Designing a minibinder for a Mycolicibacterium ANTAR domain protein

A tryptophan near the start of the target's chain offers its broad indole ring at one edge of a helical site of aromatic, aliphatic and charged side chains. The target is an ANTAR domain-containing protein from Mycolicibacterium, and the binder is an 81-residue helical design. All structures and outcomes here are computed predictions, not measurements.

Target: MFSWFVYFWVMLQARDDIRGEDRAADRDFQDQLSEAVQAVSNHRAVIEQAKGMLMLLHDLDADAAFELLRWRSQDRNVKLRVLAEQVVAEFRRLSAAAPLPREVYDRCFMNAHERSGDASA

Starting binder: DSEEGEIEEMLYFIDFLEILAEKTDNPEIRELAKELISEMKKAAEKFDQGDEDYREQMEKVEKLIEKLVKLIKEERKKSKQ

Modelled complex:
Amino acid sequence: MFSWFVYFWVMLQARDDIRGEDRAADRDFQDQLSEAVQAVSNHRAVIEQAKGMLMLLHDLDADAAFELLRWRSQDRNVKLRVLAEQVVAEFRRLSAAAPLPREVYDRCFMNAHERSGDASA
Amino acid sequence: DSEEGEIEEMLYFIDFLEILAEKTDNPEIRELAKELISEMKKAAEKFDQGDEDYREQMEKVEKLIEKLVKLIKEERKKSKQ
């Protein structure tokens, strides 16, 4: 999988010539870029949370869950991050009100490390 | 893997470019970031539609990314003085 983000970041961090010194102005600009990267990473985190909830609820793989979120985001003309935040918040609210087979999932979670010989992670 | 994950990565990079365009004080970087956002959105649309021009659009995006990296490195050199 090609990542434009990784490509951009690697190209930006590559030096044109060997030097070894850093300047205060360079550090300030790199700090600003790092803050922007962190912000995107935080935005991605909530989208991954929404994907996980959809994967479980609708028996979807990750790609299908993402495409469902993307389709809905385009249909509603809402940024993907905002939709994901709404999905996470609403599904948590519904989980508090709706019956789930919670005991089964709790037992699986509490015993996951005890399944011998299974290297699938 | 692969193609659907690529669209997801495009959307995250667009998110980054939007933040960069808001934060930068350099108008050349701001305008190039805006151009990149537009071209990447076109790439995502062409992918959704199965448009044969997707590969050409991706090449355009690659050239703009290289140009953006160059501008950022030039800005870095100016601050050296």

Substitutions are always in the binder, and each mutant is compared with the reference, the best design so far.

1. Problem: What follows from Glu9 to Met with Leu20 to Ser? Glu9 touches target Met1, hydrogen-bonds to Ser3 and forms a salt bridge with Arg44; Leu20 grazes target Leu33. Solution: The modelled interface deteriorates sharply, leaving no reliable pose. Losing the salt bridge or a hydrophobic side chain could each be responsible.

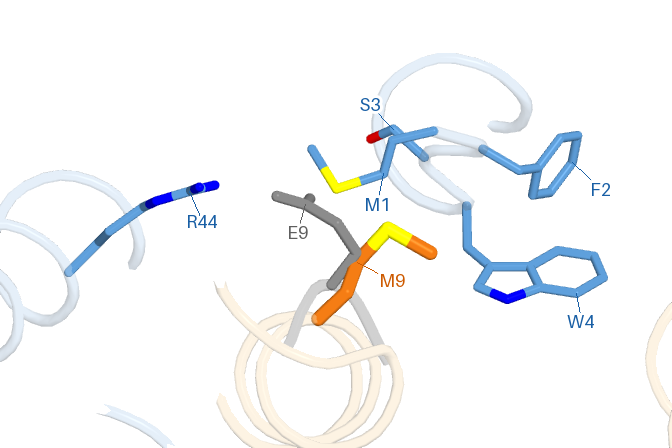
Glu9 to Met, overlaid on the earlier pose near target Ser3 and Arg44, with the old side chain gray, the new orange and target residues blue. In every panel, a dashed line is a polar contact in that particular model; the text goes by what most predictions agree on, which may be fewer bonds.

2. Problem: How do Tyr12 to Arg, Leu68 to Lys and Val69 to Ile fare together? Tyr12 lies against target Arg44 and Ile47, Leu68 against Phe8, and Val69 against Phe8 and Met11. Solution: The modelled interaction gets much weaker, and the binder cannot be placed with confidence. Positive charges beside target Arg44 and Phe8 are plausible causes.

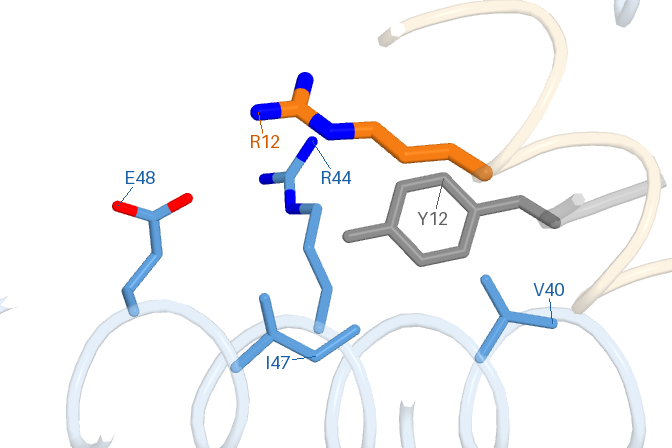
Tyr12 to Arg, with target Val40, Arg44, Ile47 and Glu48.

3. Problem: What about Glu62 to Lys, Ile65 to Val and Arg76 to Ser? Glu62 touches target Trp4, Ile65 meets Trp4, Tyr7 and Phe8, and Arg76 pairs with Asp26. Solution: The modelled interface improves, making this the reference. Lys62 and Val65 keep the same partners, while Ser76 gives up the salt bridge and only brushes target Ala25 and Asp26. These contacts do not explain the gain.

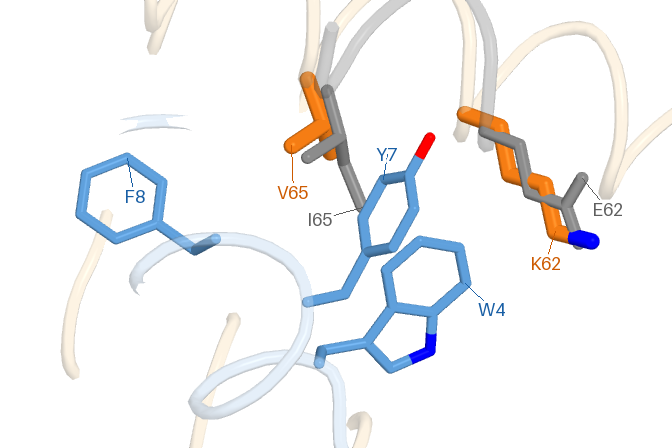
Ile65 to Val and Glu62 to Lys, with target Trp4, Tyr7 and Phe8.

4. Problem: What does Ser76 to Gly do, given serine's light contact with target Ala25 and Asp26? Solution: The modelled interface holds steady, and serine stays. Glycine still skims target Asp26, suggesting that the serine side chain contributes little here.

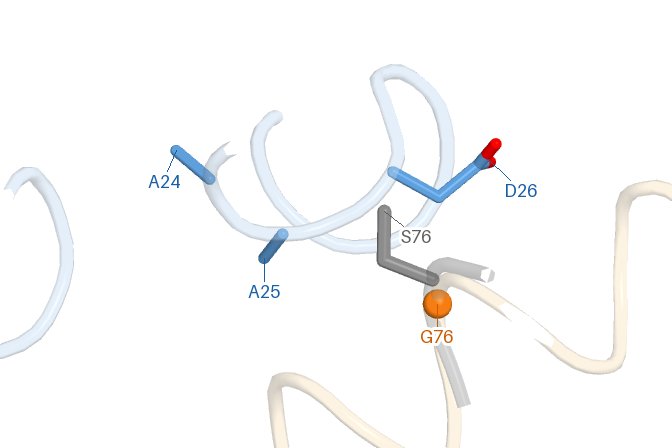
Ser76 to Gly, with target Ala25 and Asp26.

5. Problem: Val69 sits against target Phe8, Met11 and Leu12; what comes of Val69 to Asp? Solution: The modelled interaction gets stronger, and the mutant becomes the reference. Asp69 keeps Phe8 and forms a salt bridge with target Arg15, so a charge may suit this rim of the hydrophobic patch. Binder Lys23 also gains contact with target Gln32, and binder Ile29 with Phe29, though a few contacts elsewhere lapse.

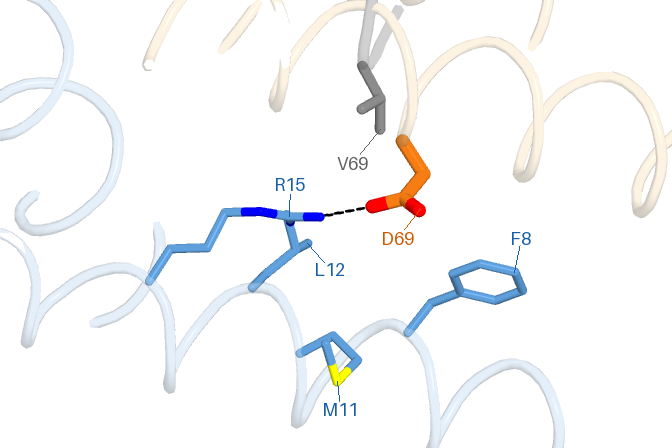
Val69 to Asp, with target Phe8, Met11, Leu12 and Arg15.

6. Problem: Lys23 rests on target Gln32 and shares a backbone hydrogen bond with it; how does Lys23 to Ser compare? Solution: The modelled interface is about the same, so lysine remains. Serine loses the packing but keeps the bond, which apparently needs no long side chain.

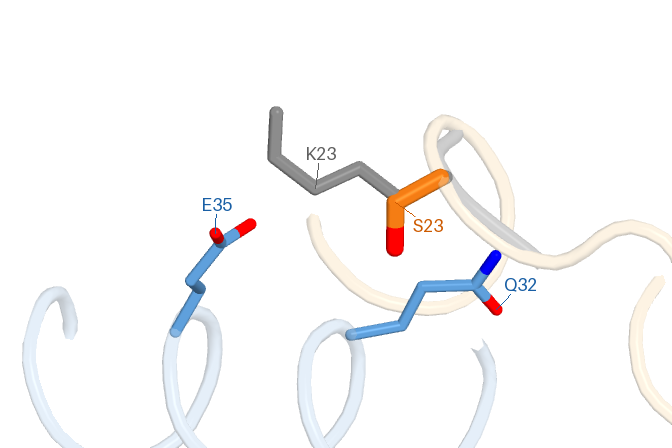
Lys23 to Ser, with target Gln32 and Glu35.

7. Problem: What is the effect of Asp69 to Ser, where aspartate touches target Phe8 and pairs with Arg15? Solution: The modelled interaction gets weaker, and aspartate stays. Serine touches target Phe8, Met11 and Leu12, as valine did, but the salt bridge and the contacts with Gln32 and Phe29 disappear. Both neutral residues trail aspartate, suggesting that its charge matters.

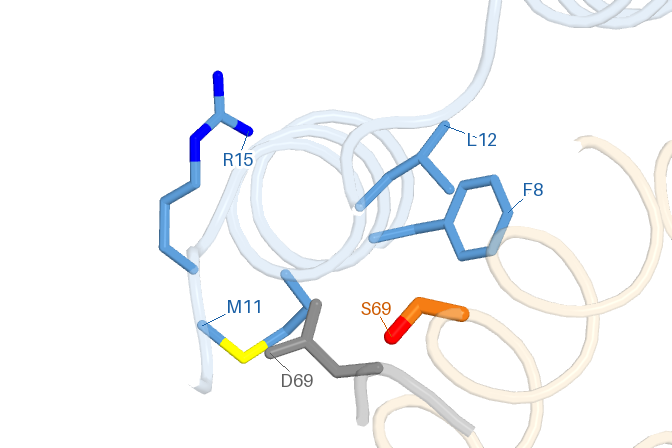
Asp69 to Ser, with target Phe8, Met11, Leu12 and Arg15.

8. Problem: What happens with Phe16 to Tyr and Lys80 to Gln? Phe16 nestles among target Trp9, Leu12, Leu33, Ala36 and Val37; Lys80 just reaches target Asp22. Solution: The modelled interface deteriorates greatly. Tyr16 loses Leu33, and Gln80 has no lasting partner. A hydroxyl in a nonpolar pocket is the likelier cause, though the pairing leaves this unproven.

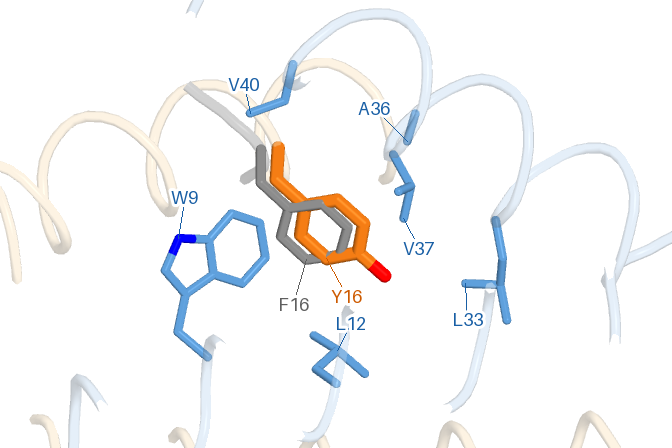
Phe16 to Tyr, with target Trp9, Leu12, Leu33, Ala36 and Val37.

9. Problem: How about Phe13 to Trp, Leu20 to Ile and Val65 to Tyr? Phe13 contacts target Phe5 and Trp9, Leu20 grazes Leu33, and Val65 meets Trp4 and Phe8. Solution: A far weaker modelled interaction results, with no dependable pose. The two enlarged side chains may crowd the target's aromatic rings, but no substitution can be blamed alone.

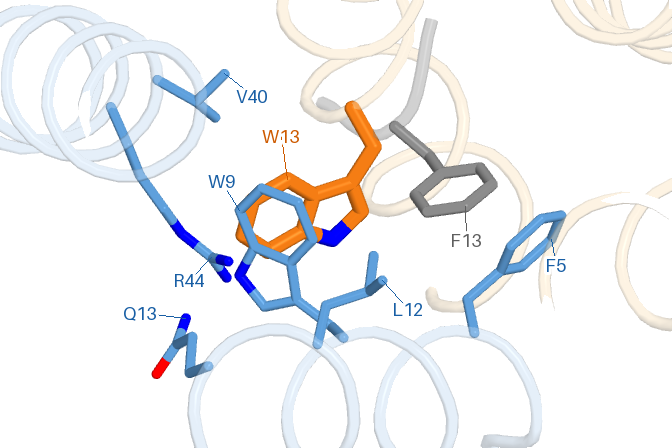
Phe13 to Trp, overlaid on the earlier pose near target Phe5 and Trp9.

10. Problem: Ser76 now hydrogen-bonds to target Gln30; what does Ser76 to His bring? Solution: The modelled interface deteriorates, and serine is kept. Histidine also bonds to Gln30, so the contacts offer no clear explanation; its bulk may be awkward here.

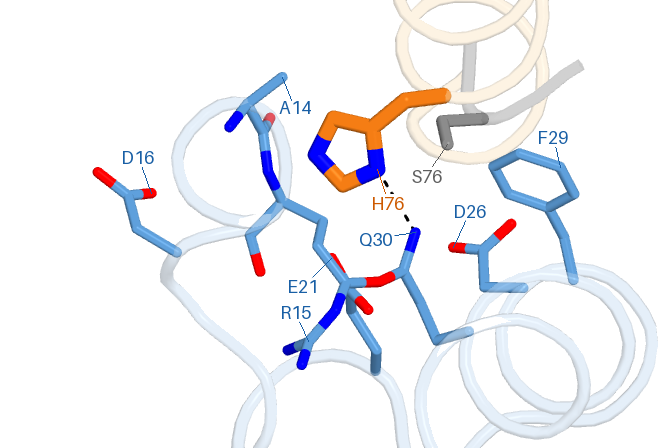
Ser76 to His, with target Asp26, Phe29 and Gln30.

11. Problem: What does Phe16 to Leu do in the pocket of target Trp9, Leu12, Leu33, Ala36 and Val37? Solution: The modelled interaction gets much weaker. Leucine picks up target Phe8 but loses Trp9, Leu12 and Leu33. Binder Phe13 also parts from target Phe5, and binder Asp15 from Val40 and His43. Phenylalanine's ring probably fills the pocket and steadies its helix.

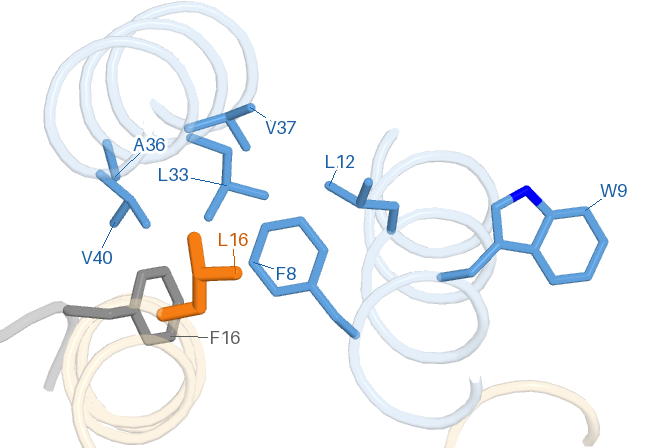
Phe16 to Leu, with target Phe8, Trp9, Leu12, Leu33, Ala36 and Val37.

12. Problem: Asp15 touches target Val40 and hydrogen-bonds to His43; how does Asp15 to Ile fare? Solution: The modelled interface deteriorates. Isoleucine contacts both residues but cannot make that bond, and nonpolar packing seems a poor replacement.

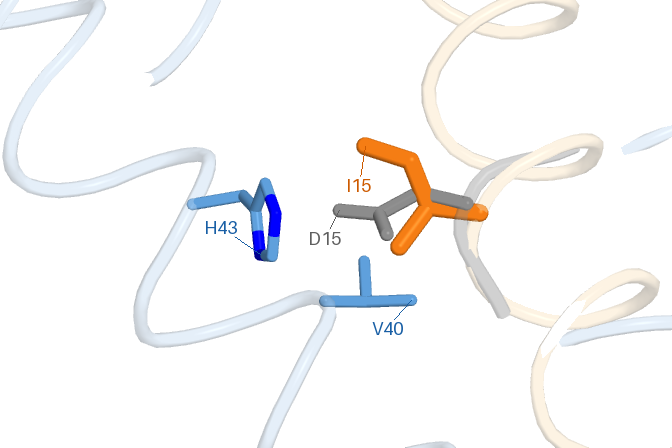
Asp15 to Ile, with target Val40 and His43.

13. Problem: What follows from Glu6 to Lys with Glu75 to Arg? Glu6 brushes target Phe2 and Phe5, and Glu75 leans on Phe29. Solution: Little changes in the modelled interaction, and neither is kept. Lys6 skims target Met1 and Phe2, while Arg75 retains Phe29 and adds a salt bridge with Asp26. Small packing losses at target Gln32 and Trp4 may offset it.

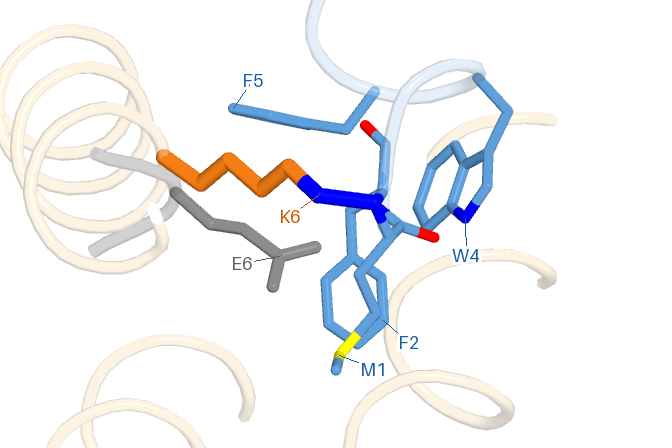
Glu6 to Lys, with target Met1, Phe2 and Phe5.

14. Problem: What comes of Leu11 to Thr with Ala44 to Met? Leu11 lies on target Phe66 and Arg70, which Ala44 scarcely reaches. Solution: The modelled interface improves, and both join the reference. Thr11 keeps Phe66, Met44 takes over the contact with Arg70, and binder Ile72 gains target Leu33. The smaller threonine may leave room for methionine along the arginine, although neither is tested alone.

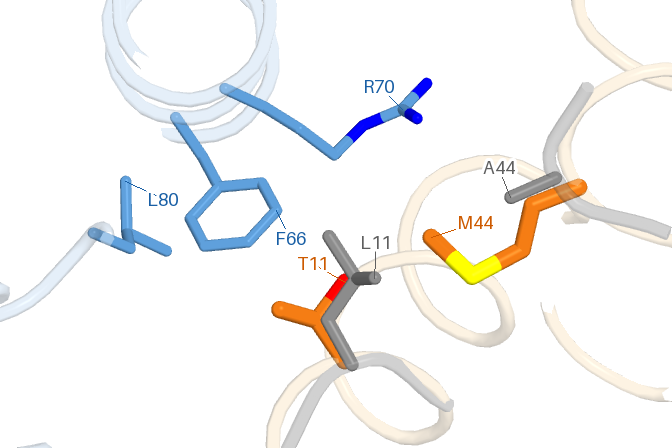
Leu11 to Thr and Ala44 to Met, with target Phe66, Arg70 and Leu80.

15. Problem: What do Ser2 to Glu and Lys46 to Gly do? Ser2, in a loop, grazes target Asp63; Lys46 has no regular target partner. Solution: The modelled interface is essentially unchanged, and the reference stands. Neither new residue holds a target contact, and gains and losses elsewhere seem to balance.

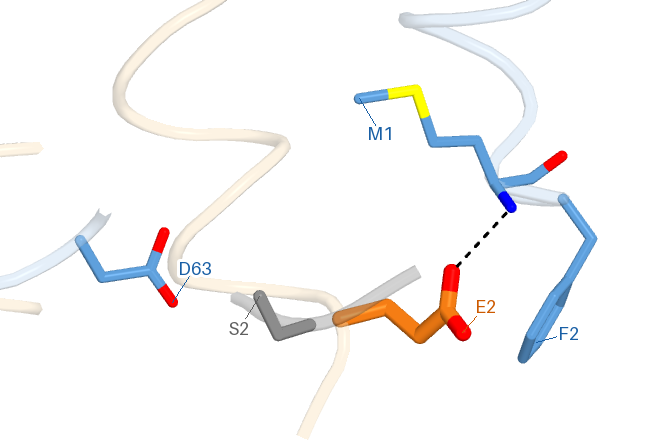
Ser2 to Glu, with target Met1, Phe2 and Asp63.

16. Problem: How do Tyr54 to Phe, Lys63 to Glu and Lys80 to Arg compare? Tyr54 and Lys63 lack steady target contacts, and Lys80 brushes target Asp26. Solution: The modelled interaction stays level, so none is adopted. Phe54 reaches target Phe2 and Arg80 meets target Arg27, while Glu63 stays clear. Such peripheral contacts appear to add little.

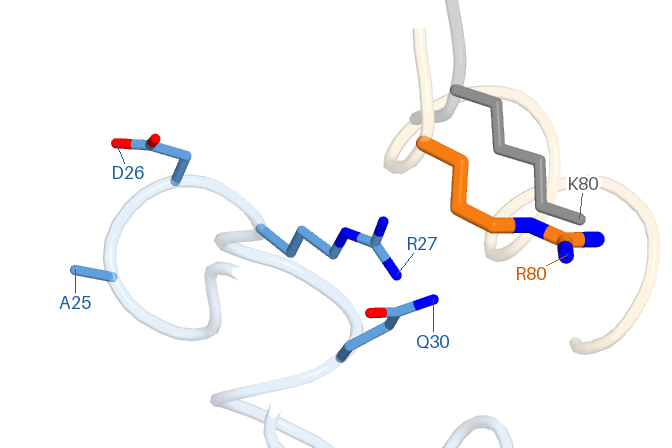
Lys80 to Arg, with target Asp26, Arg27 and Gln30.

The best design is mutant 14, whose modelled interface is confident and far better than the start's. It carries Leu11 to Thr, Ala44 to Met, Glu62 to Lys, Ile65 to Val, Val69 to Asp and Arg76 to Ser.

Final binder: DSEEGEIEEMTYFIDFLEILAEKTDNPEIRELAKELISEMKKAMEKFDQGDEDYREQMEKVKKLVEKLDKLIKEESKKSKQ

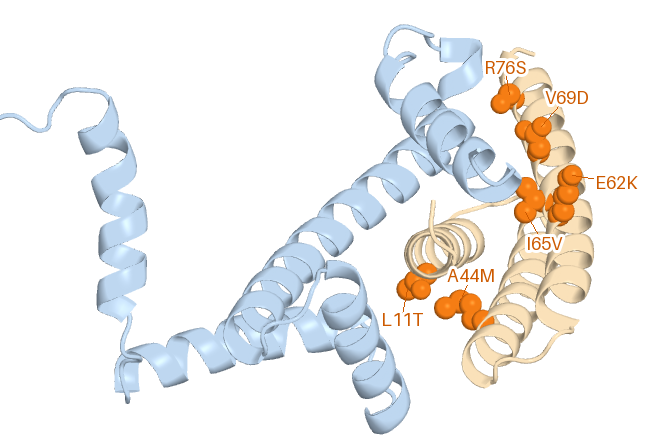
The whole final complex, target pale blue and binder pale orange, with side chains that differ from the start as orange spheres.

The predictions favor an aromatic core on the binder's first helix: Phe16 in the pocket around target Trp9, Leu33 and Val37, Phe13 against target Phe5, Phe8 and Trp9, and Tyr12 over target Val40, Arg44 and Ile47. Of these, only Phe16 is tested alone. Compact Val65 suits target Trp4 and Phe8, and the binder's Thr11 and Met44 together cover target Phe66 and Arg70.

Around this core, they favor acidic binder residues: Asp15 bonding to target His43, Glu9 paired with target Arg44, and Asp69 beside target Phe8. The Asp69 salt bridge to target Arg15 is absent from the final model, so that explanation remains tentative. Binder position 76 does well with a small residue.

The models argue against leucine at binder position 16, isoleucine at 15, serine or valine at 69 and histidine at 76. Combined mutants also caution against tyrosine at 16, larger rings at 13 and 65, and positive charges at 12 and 68.